The target is the Fe-S cluster assembly protein HesB from Actinomycetes.

Target sequence: MLDITHAASAVIAGLAGDADGDDGGLRIGWSERDGVRAITLAVPARPAAHDEVLLAPSGGRVFVAPDAARHLRGKLLDVRMDVDGQFRFAINHRL

Starting antibody Fv, with heavy chain (HC) and light chain (LC) each numbered sequentially: VH: QVQLVQSGAEVKKPGASVKVSCKAFGYNFTSYFIHWVRQAPGQGLEWVGWINTLLGVTKYAQKFQGRVTMTRDTSISTAYMELSRLRSDDTAVYYCARINQVTDHPKMDVWGQGTMVTVSS VL: DIQMTQSPSSVSASVGDRVTIACRASQDISNKLNWYQQRPGKAPQLLIYAASTLQSGVPSRFSGSGSGTDFTLTINSLQPEDFATYYCQQTDRLPYTFGGGTKLEIK

Predicted starting complex, target first:
Amino acid sequence: MLDITHAASAVIAGLAGDADGDDGGLRIGWSERDGVRAITLAVPARPAAHDEVLLAPSGGRVFVAPDAARHLRGKLLDVRMDVDGQFRFAINHRL
Amino acid sequence: QVQLVQSGAEVKKPGASVKVSCKAFGYNFTSYFIHWVRQAPGQGLEWVGWINTLLGVTKYAQKFQGRVTMTRDTSISTAYMELSRLRSDDTAVYYCARINQVTDHPKMDVWGQGTMVTVSS
Amino acid sequence: DIQMTQSPSSVSASVGDRVTIACRASQDISNKLNWYQQRPGKAPQLLIYAASTLQSGVPSRFSGSGSGTDFTLTINSLQPEDFATYYCQQTDRLPYTFGGGTKLEIK
Repeated sequence: MLDITHAASAVIAGLAGDADGDDGGLRIGWSERDGVRAITLAVPARPAAHDEVLLAPSGGRVFVAPDAARHLRGKLLDVRMDVDGQFRFAINHRL
Repeated sequence: QVQLVQSGAEVKKPGASVKVSCKAFGYNFTSYFIHWVRQAPGQGLEWVGWINTLLGVTKYAQKFQGRVTMTRDTSISTAYMELSRLRSDDTAVYYCARINQVTDHPKMDVWGQGTMVTVSS
Repeated sequence: DIQMTQSPSSVSASVGDRVTIACRASQDISNKLNWYQQRPGKAPQLLIYAASTLQSGVPSRFSGSGSGTDFTLTINSLQPEDFATYYCQQTDRLPYTFGGGTKLEIK
């Protein structure tokens, strides 16, 4: 089960209306390119076929690709501020 | 109804300061940063700076550094831009616009109506 | 800072015409390019973001293309309400700079 911090939940709630067609959210995918395995994050995003839809505690939607779901166990979705002051989502191990 | 409503027009003398307000309606104020953009009469759009409405962190375009201060009051969903030591080439319409606080593709999807600031002797 | 160059600075056209406006970035901005329309006396309005994605509610006669440094806004079958000034804006890195604008006037 993916845990979501209060800060990340608040940011996710603001994503509605940013994507064309009202279905905006955060999409969590999985990549296995060039021998690198990684969780991927896309924002704003629409759900893909067969995505699981999670509701963040403060509202807003998180779309989880089928091949990403097993990699989210024990993980925490958080938000960090980059050097320009823009928020970026991050997936960390749960403490 | 999502909108940004700005304070009314201002007439100032050189050397004075002006403070323009931008009040948000219909959305969660701290979910979007507020950017300030100005437009001198007959001229193009010029980015002034922005404020992180959640944390209060700011960044300003270099030409305004030292003369502009951006603040916000989250309890009334309002952002402010104060420009000091005004000169005649600061005469412009000042717009606020929002950008989602996290996005791969920043866009100014909602703008305030603009605040005319006229600086004349 | 990334400089944005628009061309032409103005264009005259008739209702029903196809108009193309160019925008060039001084360095690679991938697809981080927005287009805005500004009618006289009004605030700018978002038309296109991410180079080619239409904002909700924008008529399909507007389209955007390009990536890297060269971008184009196209208006097919020009309508009377399209006579305005158009701005591109890069959003790859701060400051989010604008092009100088293209004024579209009725012929």

Every structure and every gain or loss in binding described here is a computational prediction, unconfirmed by experiment.

## Design 1: HC D104P

Proline replaces aspartate in CDR-H3. The starting antibody cannot be placed reliably on HesB, so the aspartate's contacts are unknown. The design ranks worse, and the start remains the parent sequence. The mutant's placement is also uncertain, leaving no structural explanation.

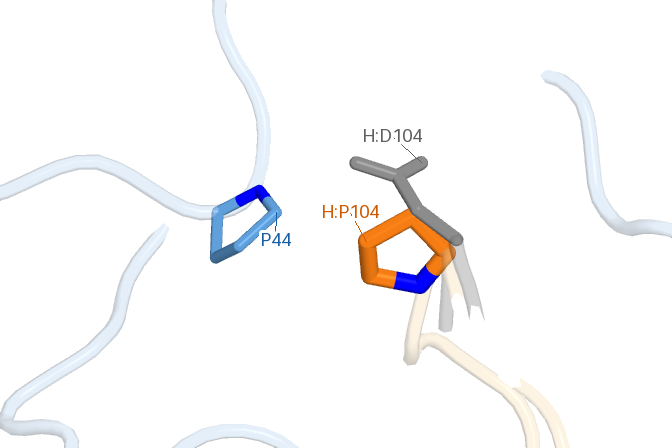
HC D104P near target P44, with the old binder overlaid on the new pose (old side chain gray, new orange, target residues blue). Each close-up shows one of several predicted models, with close polar atoms joined by dashes; the text goes by what most predictions agree on, which may be fewer bonds.

## Design 2: HC F33I

In CDR-H1, a phenylalanine with no assignable contacts becomes isoleucine. This design is predicted to bind better and becomes the parent sequence. A defined pose emerges, with HC I33 against target G85 and Q86. The smaller side chain probably lets the antibody approach this strand more closely.

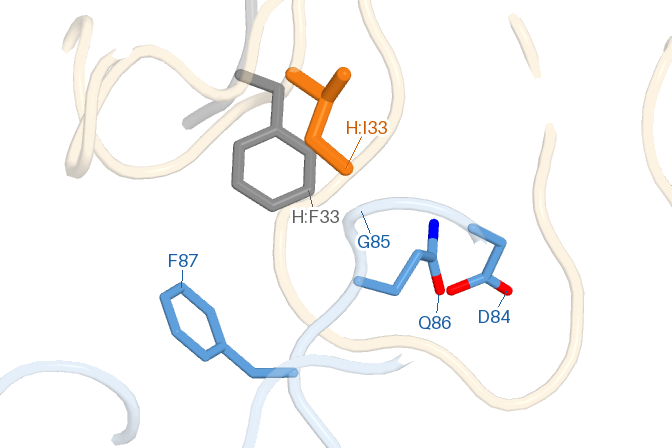
HC F33I with target D84, G85, Q86 and F87.

## Design 3: HC I99Y

HC I99 in CDR-H3, which only grazes target Q86, becomes tyrosine. The result is inferior by the score and is dropped. No reliable pose remains, perhaps because the ring is too bulky for the base of the loop.

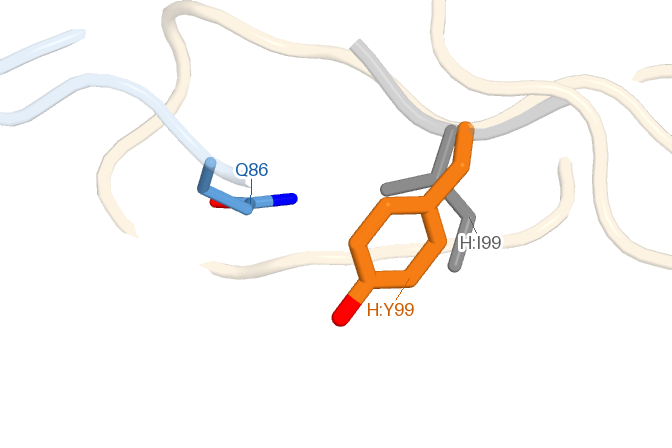
HC I99Y near target Q86, overlaid on the parent's pose.

## Design 4: HC D104P

The proline mutation returns, now alongside HC I33. In this parent, HC D104 rests against target V43 and hydrogen-bonds to its backbone through both side chain and main chain. The design ranks better, and the mutation is kept.

HC P104 merely brushes target V43 and P44, so contacts do not explain the gain. Proline may stiffen the loop in a shape that helps only once HC I33 is present, which would fit the opposite result in Design 1.

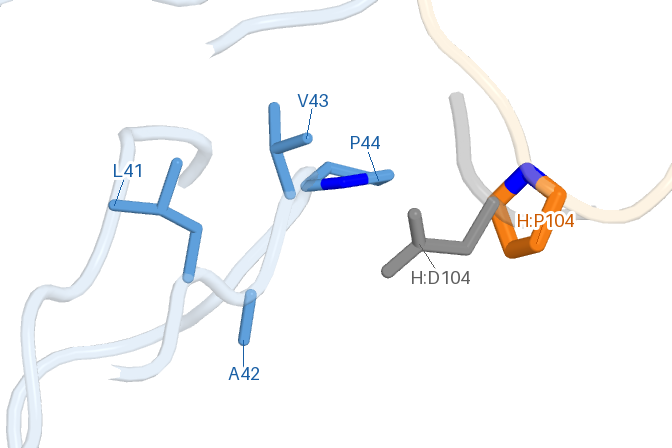
HC D104P with target L41, A42, V43 and P44.

## Design 5: LC Y96K

Lysine replaces a CDR-L3 tyrosine in marginal contact with target D84. The ranking is essentially unchanged, and the parent sequence stays. LC K96 forms a salt bridge with that aspartate, but the cost of stripping water from the charges may cancel the benefit.

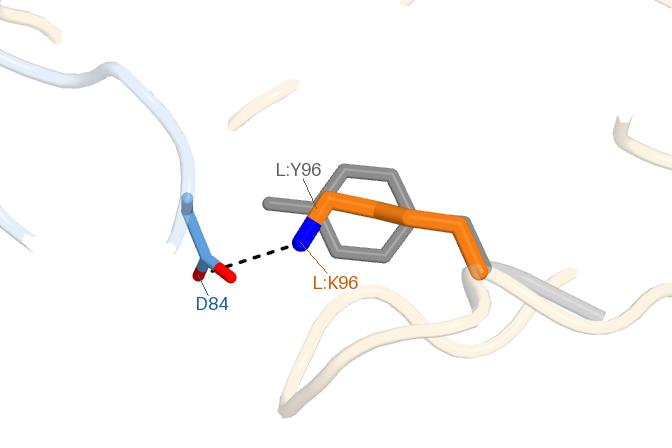
LC Y96K with target D84.

## Design 6: HC V102F

HC V102 in CDR-H3 sits against target V43 and F89. With phenylalanine there, the antibody is predicted to bind much more weakly, so valine stays.

The ring reaches target V11, L15, V43, P44, F87 and F89. Meanwhile, HC S31 loses its hydrogen bond to target G14, and HC N28 picks up target G14, G17 and D18. The extra bulk seems to shift the surrounding interface: more contact need not mean a better fit.

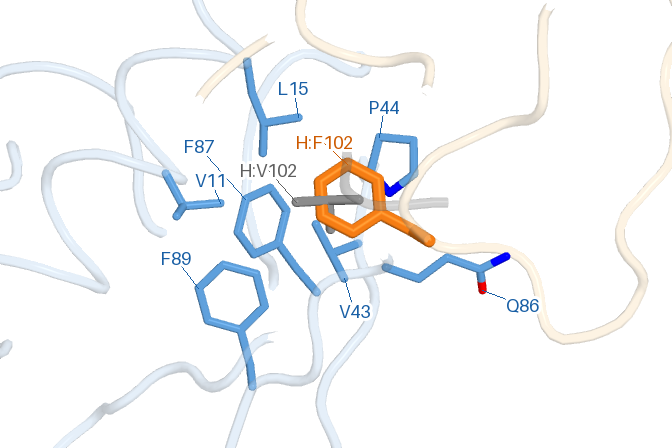
HC V102F with target V11, L15, V43, P44, Q86, F87 and F89.

## Design 7: HC S31H

Histidine replaces a CDR-H1 serine that touches target G14 and hydrogen-bonds to its backbone. The design ranks worse and is set aside. HC H31 makes the equivalent contacts with target L15 instead, while HC V102 loses target F89. The larger residue may nudge the antibody along the target's helix.

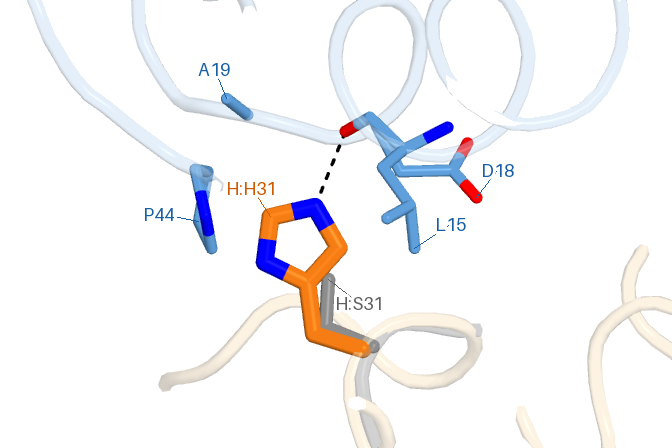
HC S31H with target L15, D18, A19 and P44, the old binder overlaid on the new pose.

## Design 8: LC K32F

LC K32 in CDR-L1 has no consistent contact with HesB and is mutated to phenylalanine. The two versions rank about equally, and lysine is retained. The ring finds no lasting partner either, which probably explains why such different chemistry matters so little.

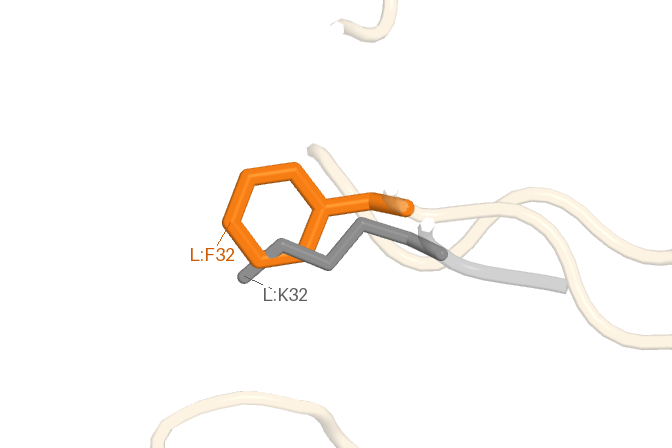
LC K32F, with no target residue near enough to draw.

## Design 9: HC N52T

HC N52 in CDR-H2 lies against target M81 and F87 and hydrogen-bonds to the backbone of target G85. Threonine here ranks far worse and is not kept.

HC T52 touches only target G85, without the hydrogen bond. CDR-H1 also rearranges: HC N28 and T30 bond to the target's helix in place of HC S31, and HC I33 loses target Q86. Threonine likely lacks the reach and geometry of the asparagine amide.

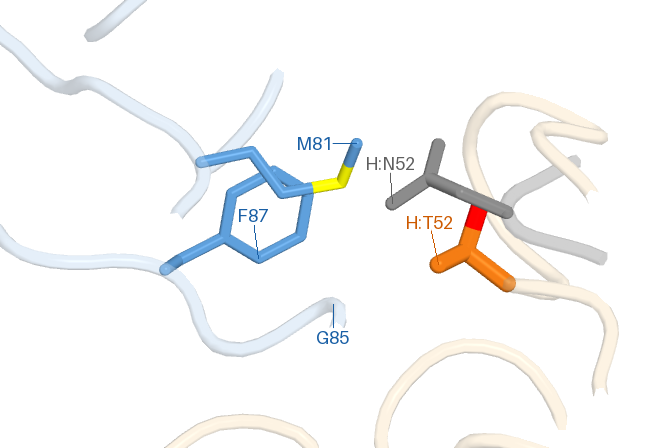
HC N52T with target M81, G85 and F87.

## Design 10: LC Y96E

The tyrosine that skims target D84 now becomes glutamate. This design is predicted to bind far worse and is discarded. It has no dependable pose, but repulsion from target D84 is a plausible cause, since neutral tyrosine and positive lysine are both tolerated.

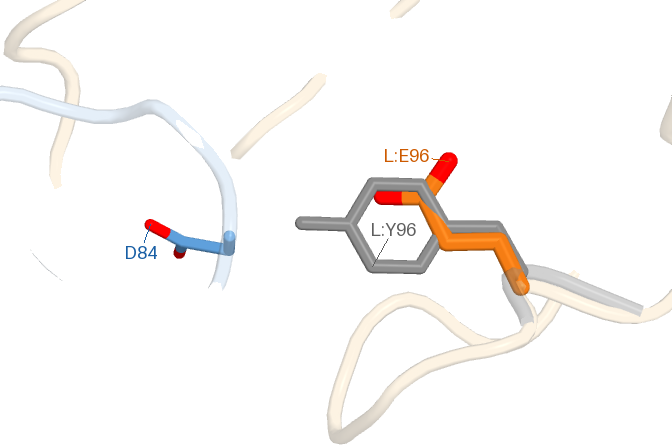
LC Y96E near target D84, overlaid on the parent's pose.

## Design 11: HC P106L

Leucine replaces a CDR-H3 proline that hardly reaches target Q86. The antibody is predicted to bind more tightly, and the mutation joins HC F33I/D104P in the parent sequence.

HC L106 settles against target D84 and Q86. Nearby, HC T103 gains contact with target P44, and HC V102 trades contact with target F89 for a hydrogen bond from its own backbone to target R88. Leucine probably fills space that proline leaves open, and may also let the loop adjust.

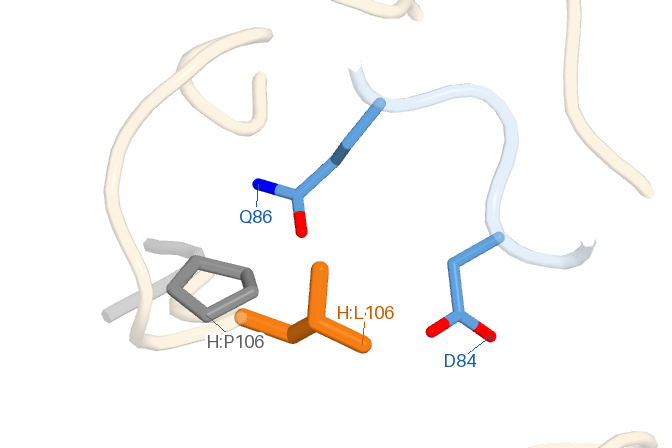
HC P106L with target D84 and Q86.

## Design 12: HC N100T

HC N100 in CDR-H3, whose backbone hydrogen-bonds to target Q86, becomes threonine. By the score the design is far inferior, so asparagine stays.

That bond survives, but HC V102 slips from target R88 back to F89, HC T103 loses target P44, and HC L55 loses target M81. Threonine branches close to the backbone and may distort the loop, so a side chain can matter even when the main chain makes the contact.

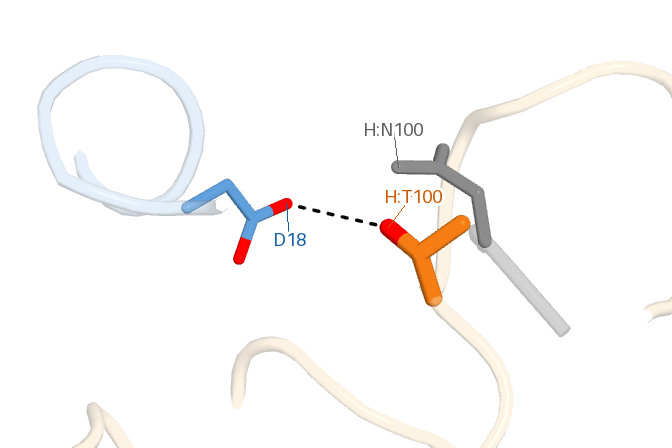
HC N100T with target D18.

## Design 13: HC Y32F

This mutation removes the hydroxyl from a CDR-H1 tyrosine that hydrogen-bonds to target D18. Predicted binding is about the same, and the parent sequence stands. HC F32 has no persistent target contact, suggesting that the bond offers little over bonding to water.

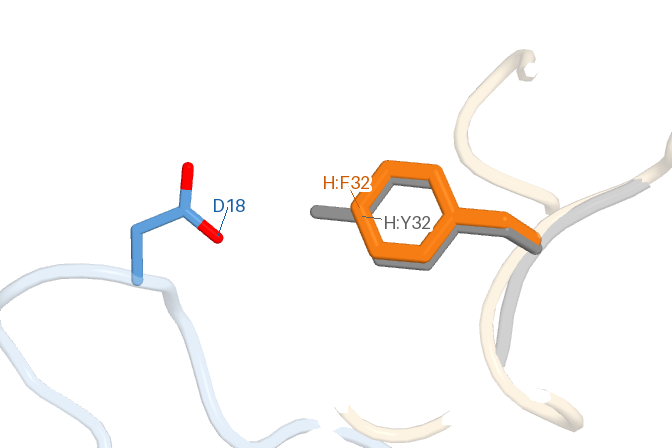
HC Y32F with target D18.

## Design 14: HC V102F

Phenylalanine is tried with HC L106 present, where the valine touches target V43 and bonds through its backbone to target R88. The design ranks worse and is dropped.

HC F102 keeps both interactions and adds target V11, L15, F87 and F89. However, HC S31 again loses its bond to target G14, and HC T103 leaves target P44. As in Design 6, the ring appears to fit at its neighbors' expense.

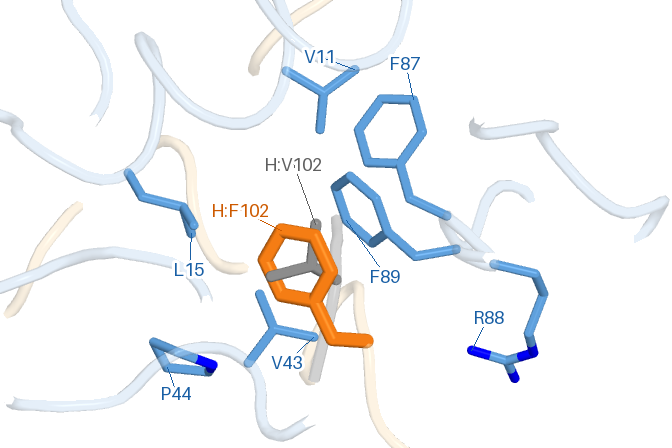
HC V102F with target V11, L15, V43, P44, F87, R88 and F89.

## Design 15: HC T103S

HC T103 in CDR-H3 leans on target P44, and its backbone bonds to target Q86. Serine here ranks about level with the parent sequence and is not adopted. Its backbone bonds to target R88 instead, which may offset the lost contacts.

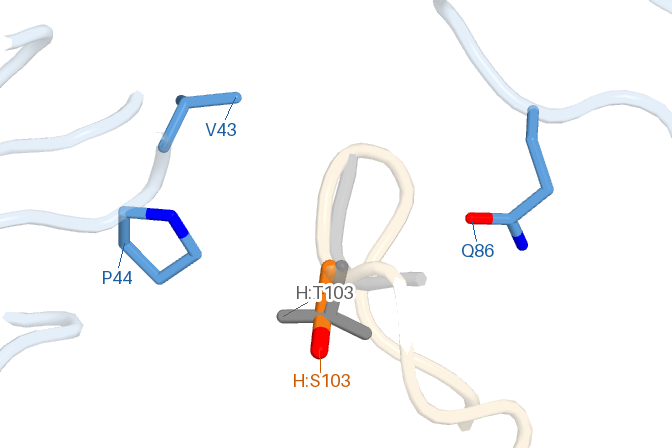
HC T103S with target V43, P44 and Q86.

## Design 16: HC I33F

HC I33, nestled against target G85 and Q86, reverts to phenylalanine. The design is predicted to bind far more weakly, and isoleucine stays. The pose becomes uncertain again, supporting the idea that the ring obstructs this strand even with the CDR-H3 mutations present.

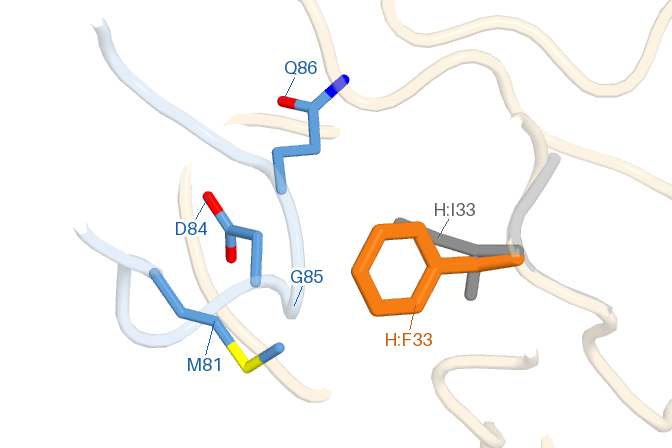
HC I33F with target M81, D84, G85 and Q86, overlaid on the parent's pose.

## What HesB wants from a binder

The best of the series is Design 11, carrying HC F33I/D104P/P106L. It ranks far better than the start, and its interface is predicted with moderate confidence.

Final sequence: VH: QVQLVQSGAEVKKPGASVKVSCKAFGYNFTSYIIHWVRQAPGQGLEWVGWINTLLGVTKYAQKFQGRVTMTRDTSISTAYMELSRLRSDDTAVYYCARINQVTPHLKMDVWGQGTMVTVSS VL: DIQMTQSPSSVSASVGDRVTIACRASQDISNKLNWYQQRPGKAPQLLIYAASTLQSGVPSRFSGSGSGTDFTLTINSLQPEDFATYYCQQTDRLPYTFGGGTKLEIK

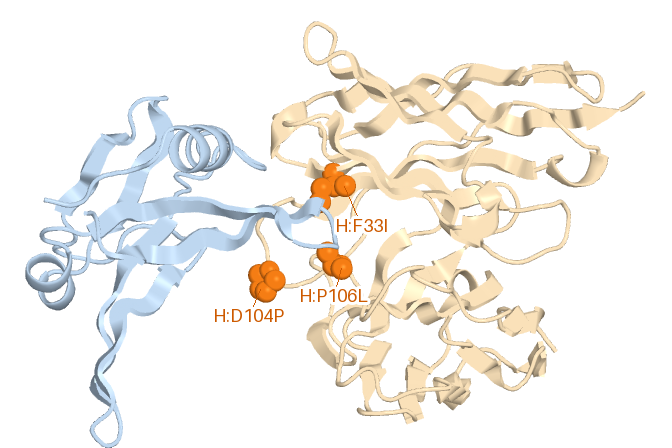
The final complex, with HesB pale blue, the antibody pale orange and the HC F33I/D104P/P106L side chains as orange spheres.

The modelled interface centers on target M81 through R88. In CDR-H2, HC W50 covers target D84 and G85, while hydrophobic HC L54, L55 and V57 cover the patch formed by target M81 and F87, though these antibody positions are untested. The backbone of HC N100 through T103 hydrogen-bonds to target Q86, F87 and R88, and LC Y96 now touches and hydrogen-bonds to target D84.

The predictions favor aliphatic side chains of matched size: isoleucine at HC 33, valine at HC 102 and leucine at HC 106. They prefer asparagine to threonine at HC 52 and 100, a small serine at HC 31 beside the helix, and proline at HC 104 once HC I33 is present. HC 32, HC 103 and LC 32 tolerate the mutations tried, and LC 96 accepts lysine.

They disfavor bulky rings at HC 31, 33, 99 and 102, and a negative charge at LC 96 facing target D84. Added contacts appear to help only when the neighboring loops keep their fit.